Student: One target residue catches my eye before any other: a phenylalanine in a helix of the binding site, a large aromatic ring for a binder to cover. The target is the cell filamentation protein Fic from Aggregatibacter actinomycetemcomitans, perhaps only one domain of it, and the binder is a 92-residue minibinder.
Target sequence: MNTVNELKKVLDSKRPLDPVTTKSLQDDFMLRYNQASNAIEGNQLTLIETRVLLENGITAKGKPFKDHLDVINHREAINYLLDIVKAKESLQYRHY
Starting binder: SELEEAVRAVRRAKTATEKFRHGTRAVAIIWREMGGSEEEVDELVDAASEIVEESSEDELAELLASSGDGNGFLLLPDLMLEIIARRRRRRQ

Computed backbone of the complex, before any changes:
């Protein structure tokens, strides 16, 4: 039974907001999640510094280079996993 | 911060049910930071509670595993947006 796939189809089919607004809300949510996840590991970047880094590639003066790398790597890890999840859903071939 | 505590709770949780509940709390905190009303947050929390009550641990674990990081945060924003959209349709 493809219960997870059915739930995702229901969620996808019932998005009344336009794609641009939905993308903007998802991006803002992911920014706040990224910052919080790194902060619990000791990352010193603020939410604004994290946003500027991810959107513009601008580093915060006086903050560790490692903190910047962790923010970038966290975003890239999430994007990579999202691509894997989308590929699994399309193929529906995940139990080999 | 309050969000950091919620994210830490998601990571520490030992069951998918507990991860989902703490993840819902984290989403609610973020929604407030983004300007969401307390009424919208309450609707989100109520809807998430219903999903937990209607779902087995295995179903919740499968849902969270599809989220990309294993904690369910990527799927919860979509769920939150759908809950809000259903509320707005009922008001019309």
């Amino acid at each position: 039974m493809n219960t997870v796939n059915e739930l995702k189809k229901v969620l996808d089919s019932k998005r009344p907001l336009d794609p641009v607004t939905t993308k903007s809300l998802q991006d803002d949510f992911m920014l706040r999640y990224n910052q919080a996840s790194n902060a619990i590991e000791g990352n010193q970047l603020t939410l604004i510094e994290t946003r500027v880094l991810l959107e513009n590639g601008i580093t915060a003066k006086g903050k560790p280079f490692k903190d910047h790398l962790d923010v970038i790597n966290h975003r890239e890890a999430i994007n990579y996993l999202l691509d894997i999840v989308k590929a699994k859903e399309s193929l529906q071939y995940r139990h080999y | 911060s309050e969000l950091e505590e919620a994210v830490r709770a998601v990571r520490r949780a030992k069951t998918a049910t507990e991860k989902f509940r703490h993840g819902t709390r984290a989403v609610a905190i973020i929604w407030r930071e983004m300007g969401g009303s307390e009424e919208e947050v309450d609707e989100l929390v109520d809807a998430a509670s219903e999903i937990v009550e209607e779902s087995s641990e295995d179903e919740l674990a499968e849902l969270l595993a599809s989220s990309g990081d294993g904690n369910g945060f990527l799927l919860l924003p979509d769920l939150m947006l759908e809950i809000i959209a259903r509320r707005r349709r009922r008001r019309q």
What surrounds that ring, and how does the starting binder meet it?

Tutor: It is target Phe29. Near it lie target Leu25, Met30, Arg32 and Tyr33, then Ala36 and Ile40, with Glu41 adding a negative charge. Another greasy patch includes target Leu7, Leu11, Leu81 and Leu82. In the starting model, binder Val27, Ile30 and Pro77 cover Phe29, while binder Glu33 pairs with target Arg32 and binder Arg11 with target Glu41. Both the structures and the outcomes we discuss are computed by a model, and no experiment has confirmed them. The baseline is the best design so far, and a mutation is kept only if it is predicted to beat it.

Student: Start with Leu3→Met + Arg88→Tyr. Is the pair affinity-enhancing, affinity-reducing or neutral?

Tutor: Affinity-reducing, by prediction, so the baseline stays. In the baseline, binder Leu3, at the start of helix 1, rests against target Ala36, and binder Arg88, near the end of helix 5, only grazes target Leu17. The variant's own placement is too uncertain to read new contacts from. The old ones don't explain the loss, and nothing here separates the two mutations.

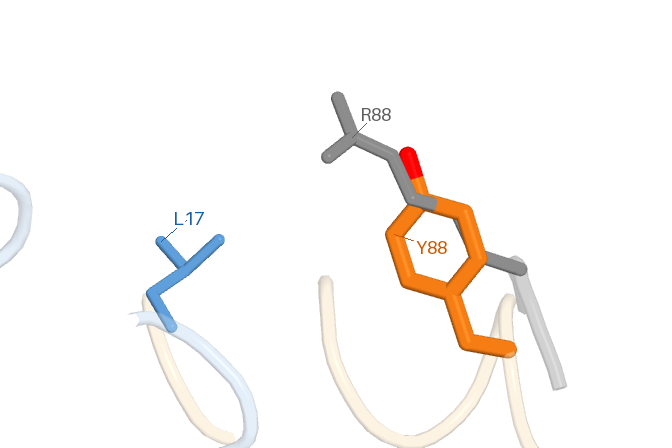
Binder Arg88→Tyr laid onto the earlier design's pose, with the old side chain in gray, the new one in orange and target Leu17 in blue. Throughout, dashed lines are the polar contacts of just the one model drawn; the discussion ignores those that don't recur across predictions.

Student: Next is Leu74→Glu, in helix 5. Would it strengthen the binder's grip on the target?

Tutor: No, predicted binding stays roughly where it was, and the mutation is not carried forward. Binder Leu74 packs against target Ile78 in the baseline. Glutamate swaps a greasy side chain for a charged one, which might be expected to cost something there. The model gives no dependable position for Glu74, so why it costs so little remains open.

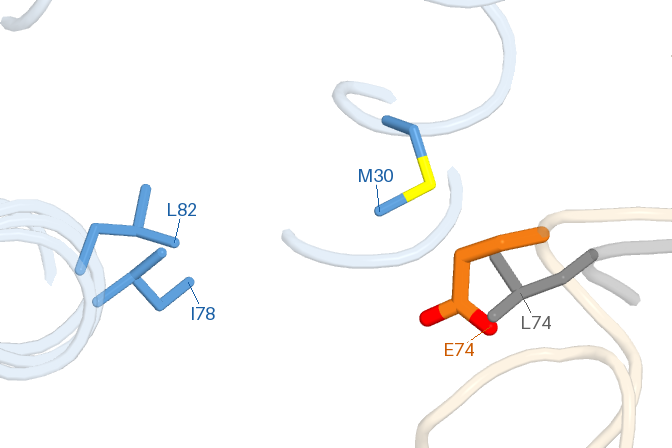
Binder Leu74→Glu, shown with target Met30, Ile78 and Leu82.

Student: If Arg11→Phe were made in helix 1, would binding suffer?

Tutor: Yes, binding is predicted to suffer, and the baseline stands. Binder Arg11 does three things there: it hydrogen-bonds to target Ser37, packs on target Ile40 and forms a salt bridge with target Glu41. Phenylalanine's placement is unreliable, but the side chain has nothing polar to offer Ser37 or Glu41, which may be why it does worse.

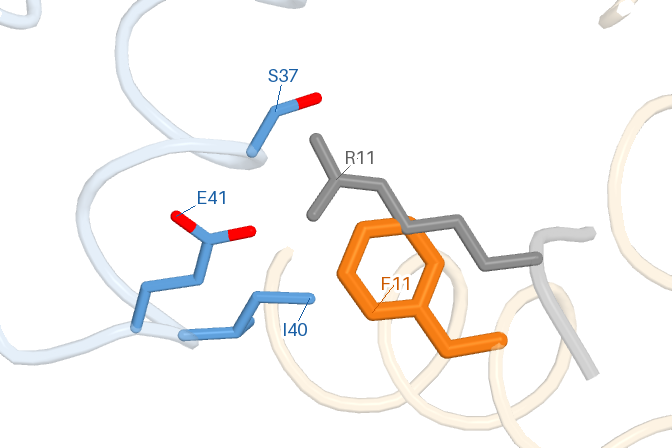
Binder Arg11→Phe, shown with target Ser37, Ile40 and Glu41.

Student: Now two acidic residues change: Glu4→His + Asp78→Gln. Does this variant retain, exceed or fall short of the baseline's binding?

Tutor: It exceeds it, by prediction, and becomes the new baseline. Binder Glu4, in helix 1, touched target Ala36, Ala39 and Ile40; His4 keeps Ala36 and Ile40. Binder Asp78, in helix 5, had a hydrogen bond to target Gln26; Gln78 merely brushes target Gln26 and Leu82. Local contacts therefore shrink, and they don't account for the gain. The whole pose shifts, which may matter more, and the credit can't be divided.

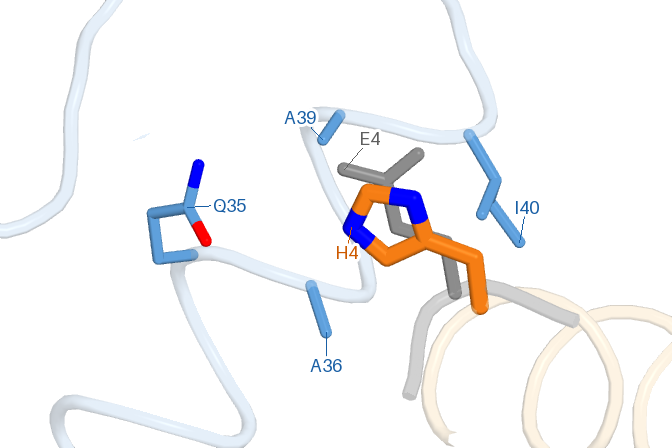
Binder Glu4→His, shown with target Gln35, Ala36, Ala39 and Ile40.

Student: Weaker or stronger: the binder with Arg8→His + Ile30→Met?

Tutor: Weaker, and by a large margin in the predictions, so neither is kept. Binder Arg8, in helix 1, lies along target Ile40. Binder Ile30, in helix 2, packs against target Phe29, Arg32 and Tyr33, at the heart of the site. The variant has no trustworthy pose. Methionine is still greasy, so lost greasiness at position 30 is no explanation, and the pair leaves the blame undivided.

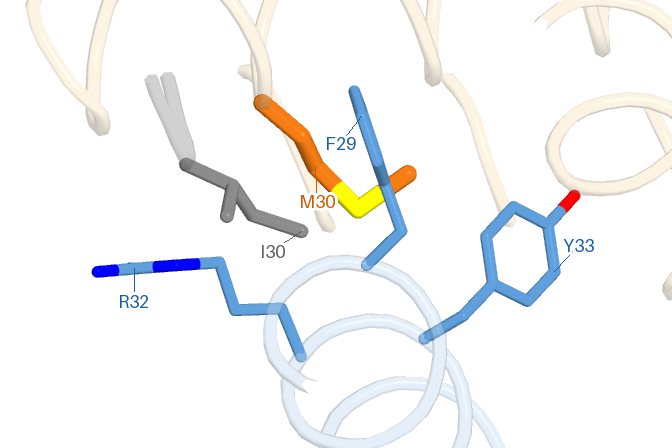
Binder Ile30→Met, shown with target Phe29, Arg32 and Tyr33.

Student: Position 8 again, with a different partner: Arg8→Glu + Glu59→Ala. How would you classify it?

Tutor: Affinity-reducing, with a large predicted drop; the baseline is unchanged. Binder Arg8 packs on target Ile40, while binder Glu59, in helix 4, has no lasting contact with the target. The variant's pose can't be relied on. One inference is that reversing the charge at position 8 is unwelcome, since target Glu41 sits right after Ile40 in the chain. Still, the mutations were only tried together.

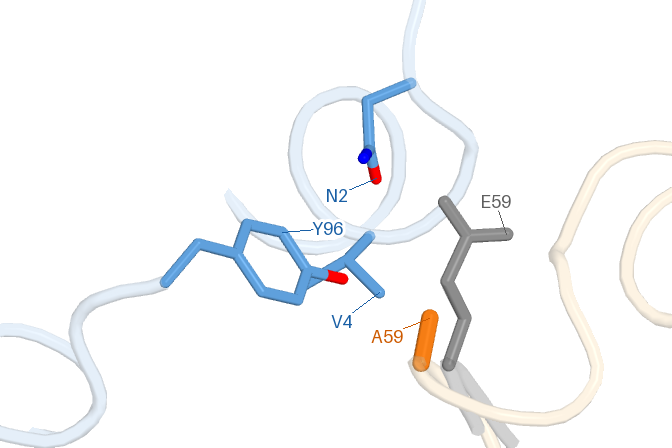
Binder Glu59→Ala laid onto the earlier design's pose, shown with target Asn2, Val4 and Tyr96.

Student: The baseline now has His4. Would His4→Ile strengthen the grip?

Tutor: No, it is predicted to weaken the grip, so His4 stays. That histidine packs on target Ala36 and Ile40. Isoleucine looks like a natural match for such greasy neighbors, yet the model finds no dependable placement for it. The contacts don't explain the loss; they only warn that a greasy neighborhood doesn't guarantee a greasy residue will do better.

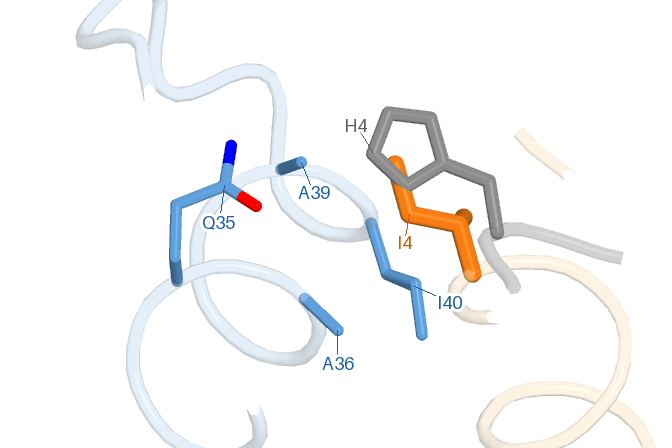
Binder His4→Ile, shown with target Gln35, Ala36, Ala39 and Ile40.

Student: If Ile30→Glu + Leu75→Tyr were made, would binding suffer?

Tutor: Yes, and severely, according to the predictions; both are dropped. Binder Ile30 packs on target Phe29, Arg32 and Tyr33, and binder Leu75, in helix 5, on target Val85. No reliable pose emerges for the variant. Glutamate could in principle pair with Arg32, but it would also put a charge beside two aromatic rings, a plausible cost. Tyrosine's share is unknown.

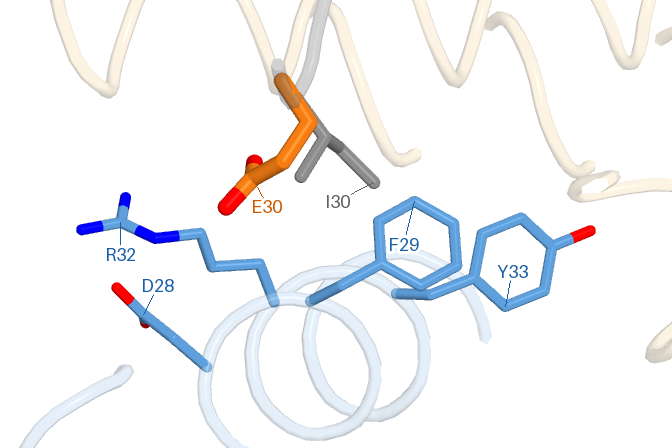
Binder Ile30→Glu laid onto the earlier design's pose, shown with target Asp28, Phe29, Arg32 and Tyr33.

Student: Pro77→Met changes a helix 5 residue. Does it retain, exceed or fall short of the baseline?

Tutor: It is predicted to exceed it, and Met77 joins the baseline. Binder Pro77 packed on target Phe29 and Met30; Met77 keeps both and adds target Gln26. The pose also shifts, bringing binder Leu3 onto target Arg32, His4 onto Ala39 and Arg11 onto Ser37. As this mutation was made alone, the gain belongs to it, probably because a longer, greasy side chain covers more of the surface.

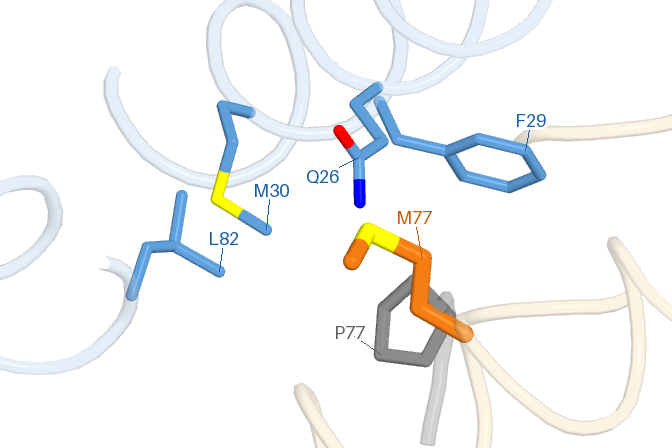
Binder Pro77→Met, shown with target Gln26, Phe29, Met30 and Leu82.

Student: Weaker or stronger: the binder with Glu82→Leu, also in helix 5?

Tutor: Neither; the prediction is about level, and Glu82 remains. Binder Glu82 packs on target Val10. Leu82 holds that contact and adds target Leu11, but elsewhere binder Leu63 comes off target Leu7. One contact gained and one lost may roughly cancel.

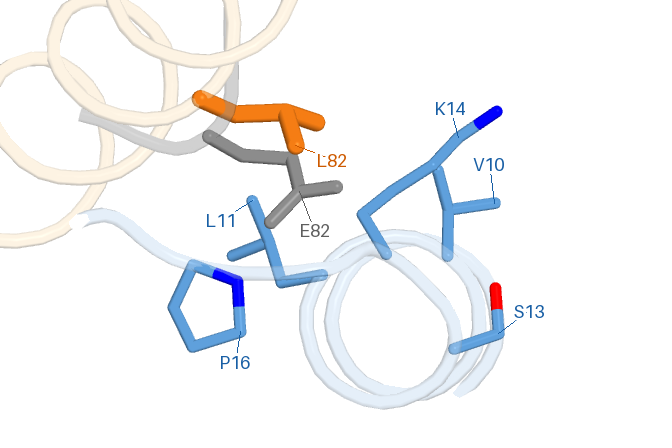
Binder Glu82→Leu, shown with target Val10, Leu11, Ser13, Lys14 and Pro16.

Student: And Phe73→Ile + Ala85→Leu: enhancing, reducing or neutral?

Tutor: Neutral, by prediction, so the baseline is kept. Both helix 5 positions hold their partners: residue 73 stays on target Phe29 and Tyr33, and residue 85 on target Leu17. Away from them, binder Leu3 loses target Arg32, Trp31 loses Phe29 and Ile51 loses Leu7. Similar greasy contacts at the mutated positions fit a level result, though the pair could hide opposing effects.

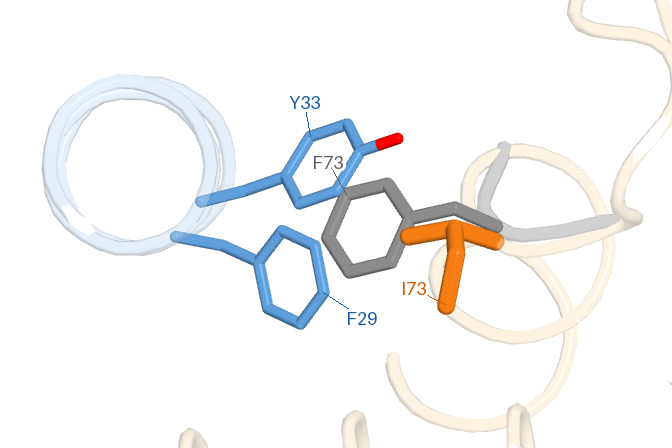
Binder Phe73→Ile, with the old binder laid onto the new pose, shown with target Phe29 and Tyr33.

Student: Back to position 11, this time with Arg11→Tyr. Would it strengthen the grip?

Tutor: No, predicted binding stays about the same, and Arg11 is retained. In this baseline, binder Arg11 packs on target Ser37 and Ile40 and pairs with target Glu41. Tyr11 keeps only Ile40. Phenylalanine did worse here against an earlier baseline; tyrosine's hydroxyl may make it easier to tolerate at a partly polar spot, although the model shows no polar contact for it.

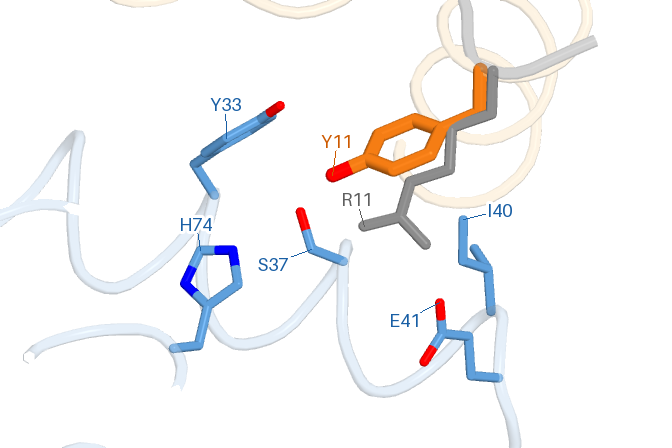
Binder Arg11→Tyr, shown with target Tyr33, Ser37, Ile40, Glu41 and His74.

Student: If Leu75→Met + Leu79→Gln were made, would binding suffer?

Tutor: Yes, with a large predicted loss, so both leucines stay. Binder Leu75 now packs on target Leu7 and Leu11, and binder Leu79 on target Leu7. The variant's pose is unreliable. Putting polar glutamine against a greasy leucine is a likely part of the trouble, but methionine came along with it and can't be cleared.

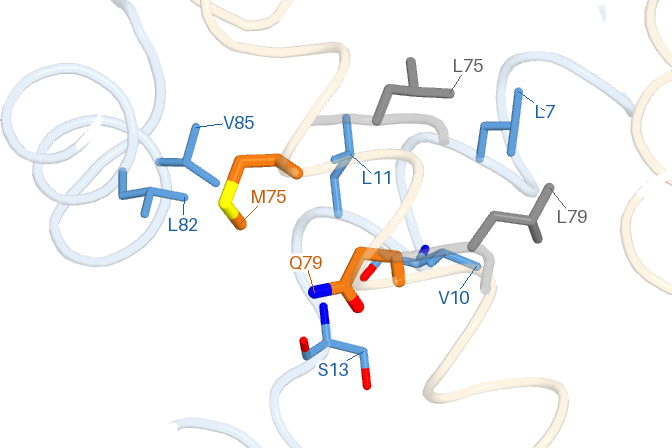
Binder Leu75→Met and Leu79→Gln laid onto the earlier design's pose, shown with target Leu7, Val10, Leu11, Ser13, Leu82 and Val85.

Student: Next, Ser67→Tyr + Gln78→Asp, which restores the starting aspartate at 78. Retains, exceeds or falls short?

Tutor: It exceeds the baseline in the predictions, and both mutations are carried forward. Binder Ser67, in a loop, had no lasting target contact; Tyr67 packs on target Leu11 and Val85. Binder Gln78 packed on Leu11; Asp78 forms a salt bridge with target Lys14, though it also sits near the like charge of target Glu89. Binder Asp69 gains target Leu81, while Arg11 loses Ser37. New aromatic packing and the charge pair are both plausible sources of the gain, but they arrived together.

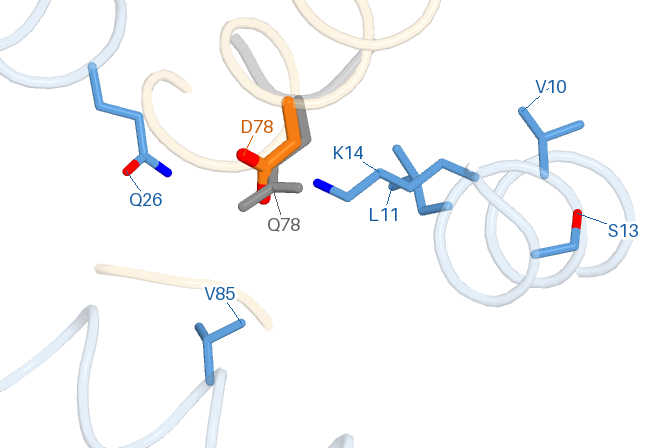
Binder Gln78→Asp, shown with target Val10, Leu11, Ser13, Lys14, Gln26 and Val85.

Student: Weaker or stronger: the binder with Ala47→Phe, in helix 3?

Tutor: Stronger, by prediction, and Phe47 enters the baseline. Binder Ala47 made no steady contact with the target, whereas Phe47 packs on target Asn2 and Leu7. The mutation stands alone, so the gain is its own, most likely from a large greasy ring covering surface that small alanine left open.

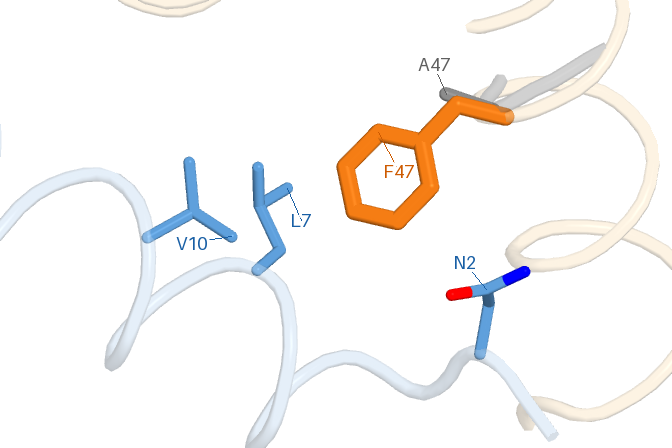
Binder Ala47→Phe, shown with target Asn2, Leu7 and Val10.

Student: Then Leu74→Gln + Leu81→Ile, both in helix 5. How do you classify that pair?

Tutor: Affinity-reducing, with a large predicted drop, so the baseline holds. Binder Leu74 now packs on target Leu81 and Leu82; Gln74 leaves them for target Met30. Binder Ile81 keeps Leu81's partners, target Leu25, Gln26 and Phe29. Elsewhere, binder Phe73 gains Met30 and Met34 loses Leu25. Losing a greasy side chain from the target's leucine pair may hurt, but Glu74 was neutral in an earlier pose, so the cause stays uncertain.

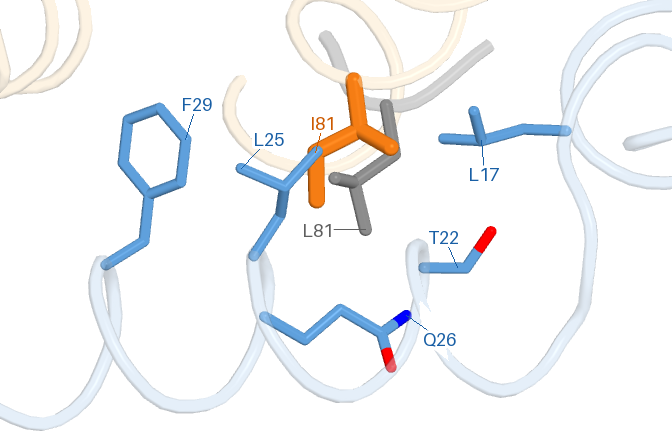
Binder Leu81→Ile, shown with target Leu17, Thr22, Leu25, Gln26 and Phe29.

Student: Which design is best overall, and how does it differ from the start?

Tutor: The one with Phe47. It carries Glu4→His, Ala47→Phe, Ser67→Tyr and Pro77→Met, with aspartate back at 78, and it is predicted to be far better than the start.
Best design: SELHEAVRAVRRAKTATEKFRHGTRAVAIIWREMGGSEEEVDELVDFASEIVEESSEDELAELLASYGDGNGFLLLMDLMLEIIARRRRRRQ

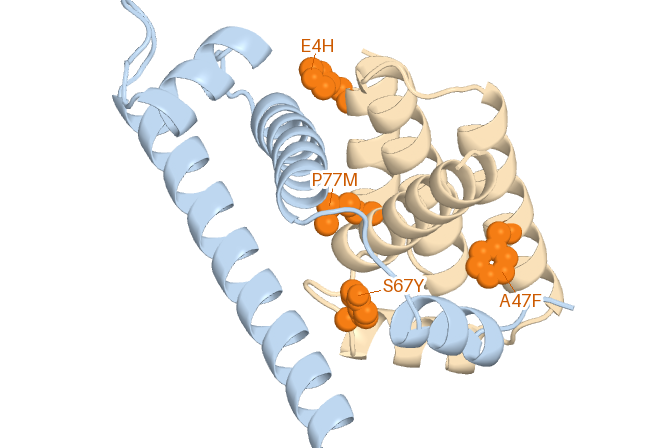
The whole final complex, with the target in pale blue, the binder in pale orange and the side chains that differ from the start as orange spheres.

Student: So what does this target want from a binder?

Tutor: The predictions favor greasy side chains over the surface around target Phe29. Binder Ile30 and Met77 both pack there, and Met77 has the clearest support because it was tried alone. Position 73 seems to accept either phenylalanine or isoleucine.

Around target Leu7, they favor keeping binder Leu75 and Leu79 and adding the bulk of Phe47. Tyr67 extends the cover to target Val85, though its gain came jointly with Asp78.

Charge matters at the edges. Binder Glu33 pairs with target Arg32, and Arg11 with target Glu41; tyrosine is tolerated at 11, while phenylalanine is predicted to be worse. Keep Arg8 too, since both variants that replaced it fell far behind, albeit with partners. At position 4, histidine is favored over isoleucine, for reasons the contacts don't show.

What to avoid is less certain where mutations were paired: a charge at position 30, glutamine at 79, or glutamine at 74 in the final pose. And don't assume that more grease always helps: Leu82 brought no predicted gain over Glu82, which in the final model hydrogen-bonds to the backbone of target Arg15.